Mutating a nanobody against CowN

The target was the N(2)-fixation sustaining protein CowN from Cereibacter sphaeroides.

Target sequence: MNDQTPDRYVTFLGLDCDAKADRLMDMLAVRIQEDDSRWVGYFRQKLAEKERMATDNLHFVGSQINSLYSYFEELEDADALDLLWHLEHNCC

Starting nanobody, numbered sequentially rather than by an antibody scheme: QLQLVESGGGLVQAGGSMRLSCAASRNDDIIYVGWHRQAPGKQRELVAKIVYSIASYADSVKGRFTISRDNTKNTVYLQMNSLKVEDTAVYYCAALERGDYDPYWGQGTQVTVSS

Predicted complex (target, then binder):
């Protein structure tokens, strides 16, 4: 079994669970800068709670999995949805 | 504190070109860089952005503007070609660090396109 080399087309498959969660949180952070939907207020509230409680990213993703799916489905963000599926089935 | 300083603005005639620069005080874990603009009486609008390595543009500037990033110089550029009077605005650089959910903003640089 040889070592897996980086694949230029795979943005997250080689990441461990914490790194996958970090990537998803990056995608969320970027999206809420551009969006004006009700989800922005919801997630800004949850992110403030996360900061206050010092919740790590993987725990946050797990606790918000349904909301994250709903948000990224409304955005039709196929990359975020694919990453969420991997987080849900392999990490959370 | 991440600091952003824009430069390169000024007066240019319609059809001309101009390049804006945005110097960042550090480059660690910046996941988003972008150029926004605000014309008099209008809301600030996104012009161009790079998320990780993927550039994207507002429809009004596609084919005329190019965003680029030089990580060795901690600098983001906006090359603006075929300038129109409608491009007149204050241009702002923005950057988002990983773990932050509010971007840092520069002070802005004025671009004035005269007919």
């Amino acid at each position: 079994m040889n070592d897996q080399t980086p694949d230029r087309y795979v943005t997250f498959l080689g990441l461990d669970c914490d790194a996958k969660a970090d990537r998803l949180m990056d995608m969320l952070a970027v999206r809420i800068q551009e969006d004006d939907s009700r989800w922005v207020g919801y997630f800004r509230q949850k992110l403030a709670e996360k900061e206050r409680m010092a919740t790590d990213n993987l725990h946050f993703v797990g606790s918000q999995i349904n909301s994250l799916y709903s948000y990224f489905e409304e955005l039709e963000d196929a990359d975020a949805l694919d990453l969420l599926w991997h987080l849900e089935h392999n990490c959370c | 504190q991440l600091q952003l300083v824009e430069s390169g603005g000024g007066l240019v005639q319609a059809g001309g070109s101009m390049r804006l620069s945005c110097a960042a005080s550090r480059n660690d874990d910046i996941i988003y860089v972008g150029w926004h603009r605000q014309a008099p009486g209008k809301q600030r609008e996104l012009v161009a952005k790079i998320v990780y390595s993927i550039a994207s543009y507002a429809d009004s500037v596609k084919g005329r503007f190019t965003i680029s990033r030089d990580n060795t110089k901690n600098t983001v550029y906006l090359q603006m070609n075929s300038l129109k009077v409608e491009d007149t605005a204050v241009y702002y650089c923005a950057a988002l660090e990983r773990g932050d959910y509010d971007p840092y903003w520069g002070q802005g640089t004025q671009v004035t396109v005269s007919s």

All structures and effects described here were computed, not measured.

1. The variant with Y52→F in CDR2 and D102→E in CDR3 lost predicted binding strength against the starting design, the first baseline. Y52 had lain against the target's R23 and D26 and hydrogen-bonded to them. Lacking the hydroxyl, F52 rested on the target's D26, M27 and V30 instead, while E102 kept the salt bridge to target R44. Elsewhere, the binder's Y32 and L96 came away from target V30, and its P103 from target Q33. That loosening may explain the decline, though neither mutation could be singled out. Both were dropped.

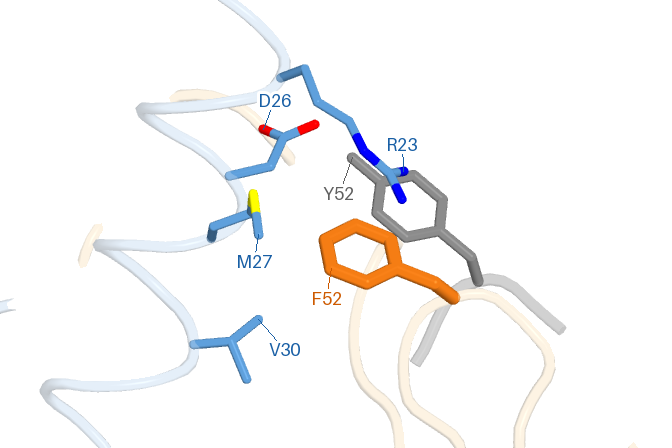
Y52→F beside target R23, D26, M27 and V30, with the old side chain in gray, the new one in orange and target residues in blue. The close-ups each come from a single predicted structure, whose polar contacts are dashed; a bond that most other predictions lack is treated as absent in the text.

2. The CDR3 pair L96→F and Y101→F was predicted to reduce affinity sharply. L96 had sat on the target's helical A29 and V30. Y101 had touched target M25, A29 and L47, with backbone hydrogen bonds to Q33 and R44. The mutant could not be placed reliably on CowN, so there were no trustworthy new contacts to explain the loss. The baseline stood.

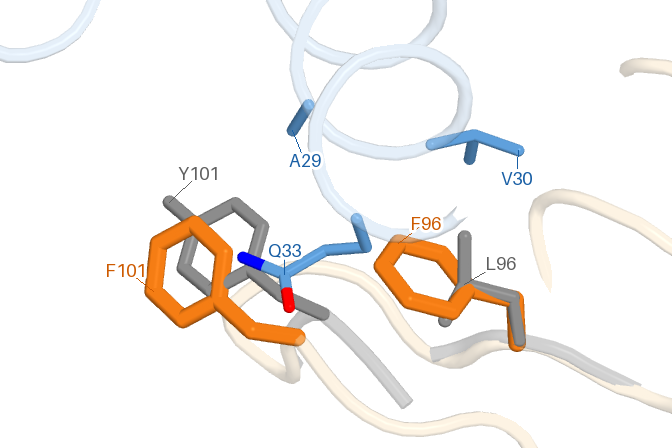
L96→F and Y101→F near target A29, V30 and Q33, with the old binder laid onto the new pose.

3. The computed consequence of I54→V in CDR2 and P103→L in CDR3 was greatly strengthened binding. Position 54 made no consistent contact with CowN before or after, and L103 leaned on target Q33 as the proline had, so the contacts did not explain the gain. Replacing proline frees the backbone and restores an amide hydrogen, which might have helped the loop settle, but neither mutation was tested alone. Both entered the baseline.

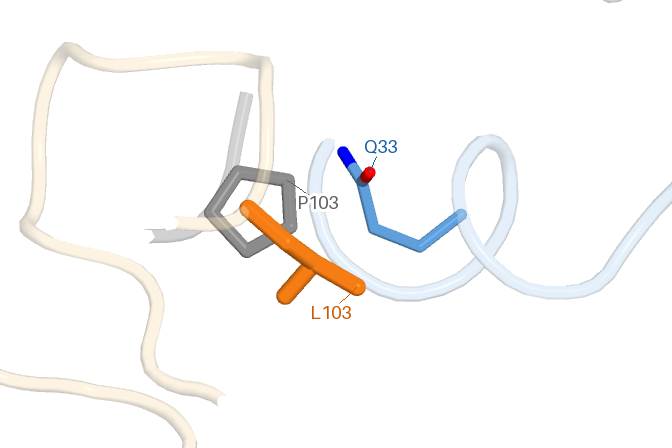
P103→L next to target Q33.

4. Binding was modelled for Y52→E with Y101→L, which together made little difference. E52 traded the tyrosine's hydrogen bond and packing at target D26 for a salt bridge with target R23. L101 retained the backbone hydrogen bonds and the contact with target L47, but the smaller side chain no longer reached M25 or A29. The new charge pair may have offset the lost packing. Neither mutation was kept.

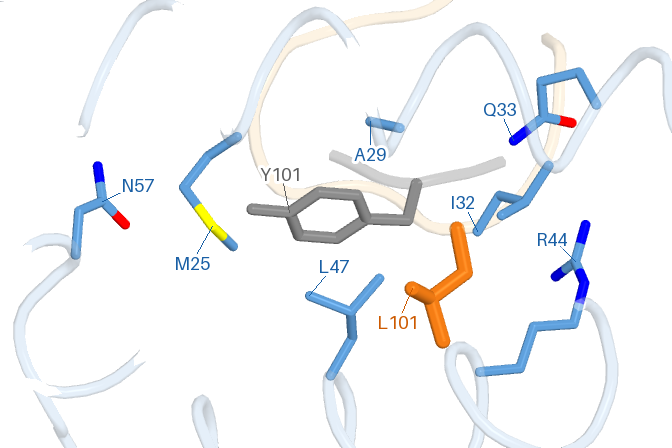
Y101→L among target residues including M25, A29, Q33, R44 and L47.

5. The binder bearing R98→K and L103→A, both in CDR3, was predicted to engage CowN less tightly than the baseline. K98 preserved the salt bridge to target D26 but not arginine's packing against it. A103 still touched target Q33 and added a backbone hydrogen bond there. The binder's G99 gained a backbone hydrogen bond to target D26, and its Y101 hydrogen-bonded to target K50 while leaving A29. The added polar contacts apparently did not repay the lost packing, and the pair was discarded.

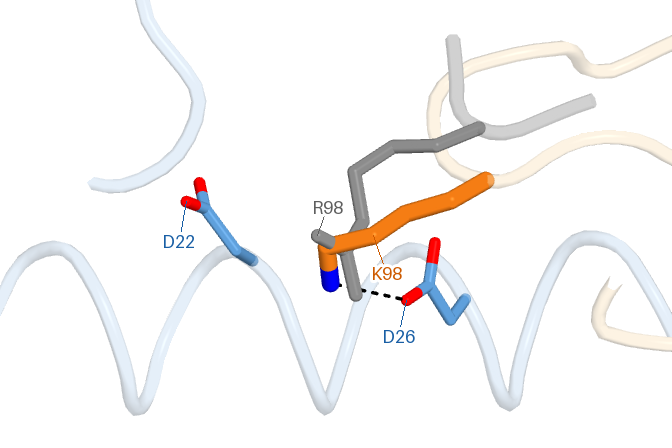
R98→K with target D22 and D26.

6. Swapping in L96→M and R98→H left a far weaker predicted binder. In the baseline, L96 had covered target A29, V30 and Q33, and R98 had paired with target D26. The variant had no dependable bound arrangement to compare. Histidine is shorter than arginine and mostly neutral, so a lost salt bridge was plausible, but the flexible methionine could also have been responsible. The baseline was unchanged.

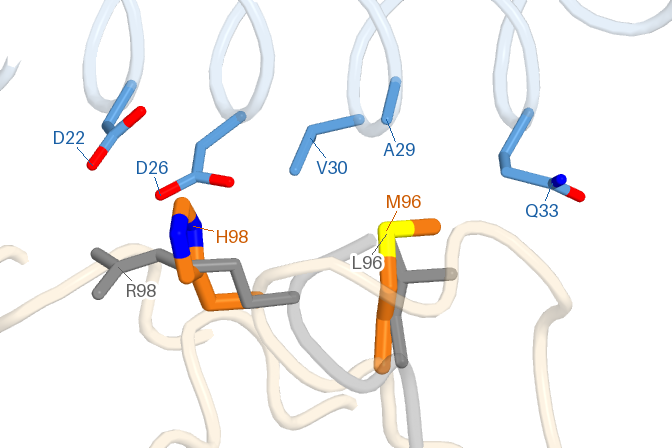
L96→M and R98→H with target D22, D26, A29, V30 and Q33.

7. With Y52→F and A55→I in CDR2, the modelled interaction gained strength over the baseline. F52 gave up the hydrogen bond to target D26 and spread across D26, M27 and V30, the last two offering nonpolar surface suited to a phenyl ring. Neither alanine nor isoleucine at binder position 55 touched CowN consistently. Y52→F had also been part of the losing pair in round 1, so the difference presumably lay in its partner mutation or the changed baseline. Both mutations were carried forward.

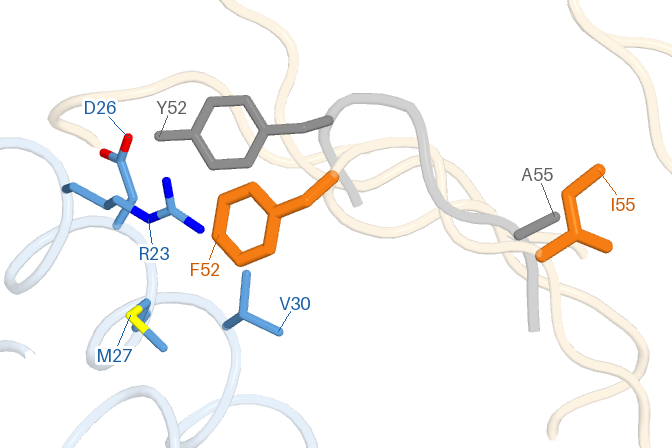
Y52→F and A55→I, shown with target R23, D26, M27 and V30.

8. The reversion F52→Y, together with Y101→F, was strongly affinity-reducing in the prediction. Y52 recovered its hydrogen bond to target D26 and its contact with R23, but left M27 and V30. F101 kept the backbone hydrogen bonds while exchanging target M25 for target I32. The binder's I31 also lost target V30, and its L96 lost target Q33. Poorer coverage of this helical face was a likely cause, and both mutations were set aside.

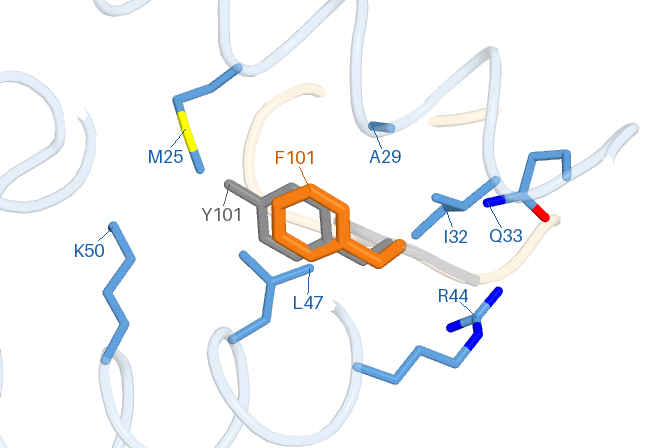
Y101→F amid target M25, A29, I32, Q33, R44, L47 and K50.

9. The expected consequence of Y32→R in CDR1 and Y101→W was weakened binding. The binder's Y32 had hydrogen-bonded to target E34, whereas R32 only grazed V30 and E34 despite its complementary charge. W101 kept the tyrosine's contacts and added target L28 and I32. Either the lost hydrogen bond outweighed that extra packing, or the larger ring perhaps fitted less comfortably than its contacts suggested. The baseline stayed.

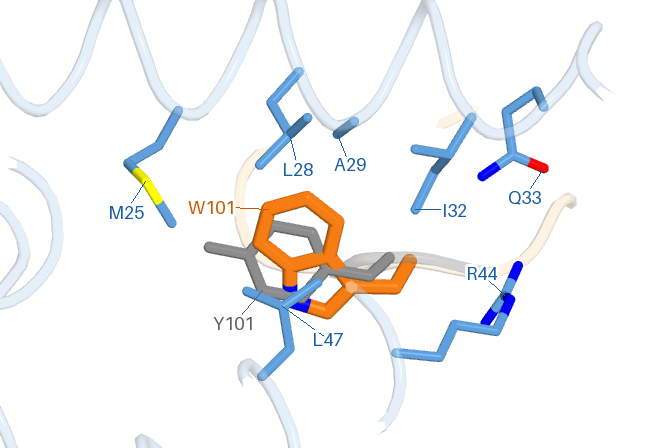
Y101→W with target residues including M25, L28, A29, I32 and L47.

10. Binding was computed for Y32→K with L96→H, which hurt it badly. The pair removed the tyrosine that had bonded to target E34 and put a polar ring where leucine had met target A29, V30 and Q33. The mutant's position on CowN was too uncertain to interpret. As in rounds 2 and 6, this hinted that binder position 96 needed leucine's shape and nonpolar character, although a second mutation was present each time. Neither change was adopted.

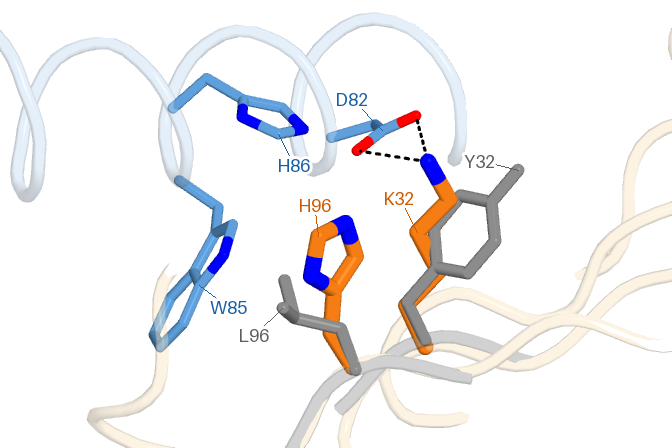
Y32→K and L96→H with target D82, W85 and H86, the old binder superimposed on the new pose.

11. The binder carrying I31→K in CDR1 and R98→K was modelled as holding CowN less tightly than the baseline. K31 maintained isoleucine's contacts with target D26 and V30 and formed a salt bridge to D26, but K98 now hardly reached that aspartate. The binder's G99 gained a backbone hydrogen bond to target D26, while its F52 slipped off target M27. A salt bridge from CDR1 seemed not to make up for these losses, and the pair was rejected.

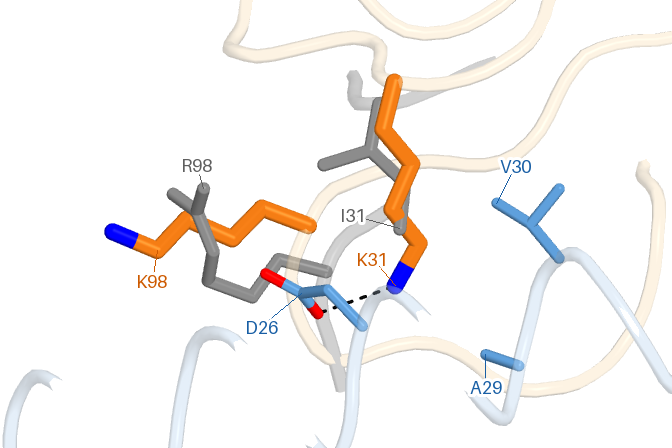
I31→K and R98→K around target D26, A29 and V30.

12. Introducing Y101→F and L103→F made the nanobody a weaker binder in the prediction. F103 reproduced leucine's packing and backbone hydrogen bond at target Q33. As in round 8, F101 touched target I32 instead of M25, and the binder's I31 lost target V30. The repeat suggested that phenylalanine at 101 seated the binder differently, though the bulkier F103 may have contributed. The baseline was retained.

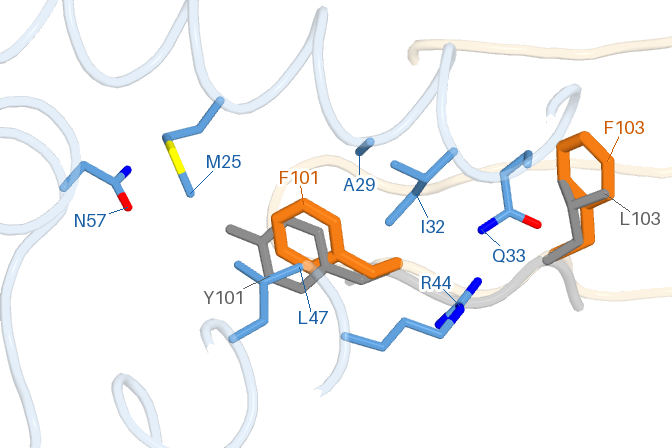
Y101→F and L103→F with target residues including M25, I32, Q33 and L47.

13. The variant with I31→W and D102→Q lost a great deal of predicted strength against the baseline. Neutral Q102 could not keep the salt bridge to target R44 and only brushed it and Q33. W31 added a hydrogen bond to target D26 and contact with A29, but the binder's V51 and F52 left target V30, and F52 also left target M27. New contacts joined binder L46, F52 and V54 to target M1, V10 and D7, respectively. The binder had apparently shifted, whether from tryptophan's bulk, the missing charge or both. Neither mutation was kept.

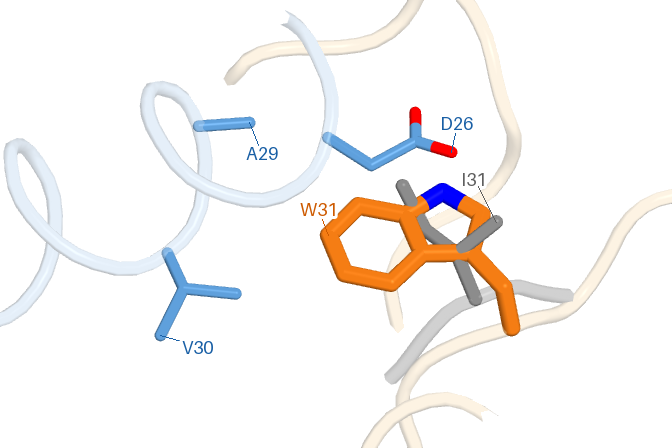
I31→W near target D26, A29 and V30, with the old binder overlaid on the new pose.

14. The CDR2 pair K49→R and V51→A was predicted to enhance affinity. R49 preserved the salt bridge with target E34, while A51 gave up most of valine's contact with target V30. The binder's Y32 now lay against target E34, and its G99 formed a backbone hydrogen bond to target D26. Binder R98 stopped packing on that aspartate but kept the salt bridge. Arginine's broader charged group or the room left by alanine may have improved the fit, but their effects were not separated. Both were kept.

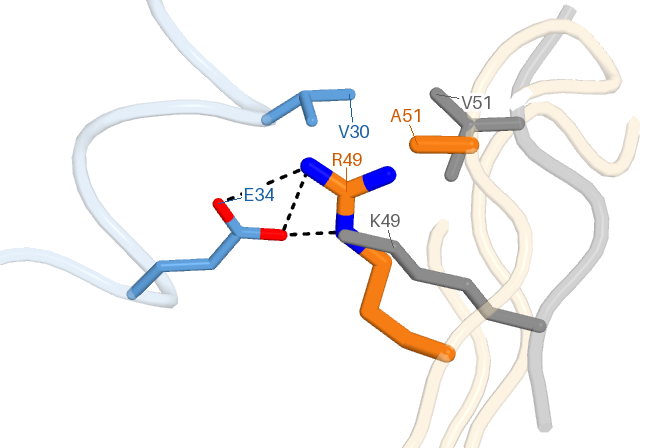
K49→R and V51→A beside target V30 and E34.

The best design overall came from round 14 and carried K49→R, V51→A, Y52→F, I54→V, A55→I and P103→L. It was predicted to bind far better than the start, with a confidently modelled interface.

Final sequence: QLQLVESGGGLVQAGGSMRLSCAASRNDDIIYVGWHRQAPGKQRELVARIAFSVISYADSVKGRFTISRDNTKNTVYLQMNSLKVEDTAVYYCAALERGDYDLYWGQGTQVTVSS

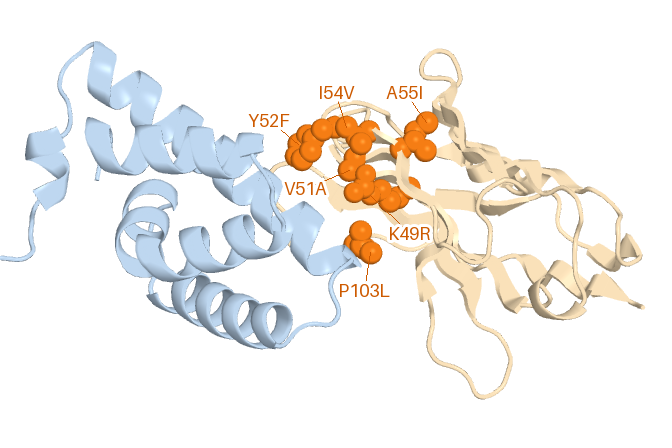
The whole final complex, with CowN in pale blue, the nanobody in pale orange and side chains that differ from the start as orange spheres.

The predictions favored a binder that covered CowN's helical surface around A29 and V30 with nonpolar or aromatic side chains, here the binder's I31, Y32, F52 and L96. Around that patch they favored complementary charges: binder R98 for target D26, binder R49 for target E34, and binder D102 for target R44. Tyrosine at binder position 101 spanned target M25, A29 and L47 and made backbone hydrogen bonds to Q33 and R44, while leucine at binder position 103 rested on target Q33. Because mutations came in pairs, each individual preference remained an inference. The changes to avoid, judging by the variants predicted to be weaker, were replacing the binder's L96, shortening its R98, neutralizing its D102, or giving it a positive charge at 32, a bulky ring at 31, or phenylalanine or tryptophan at 101.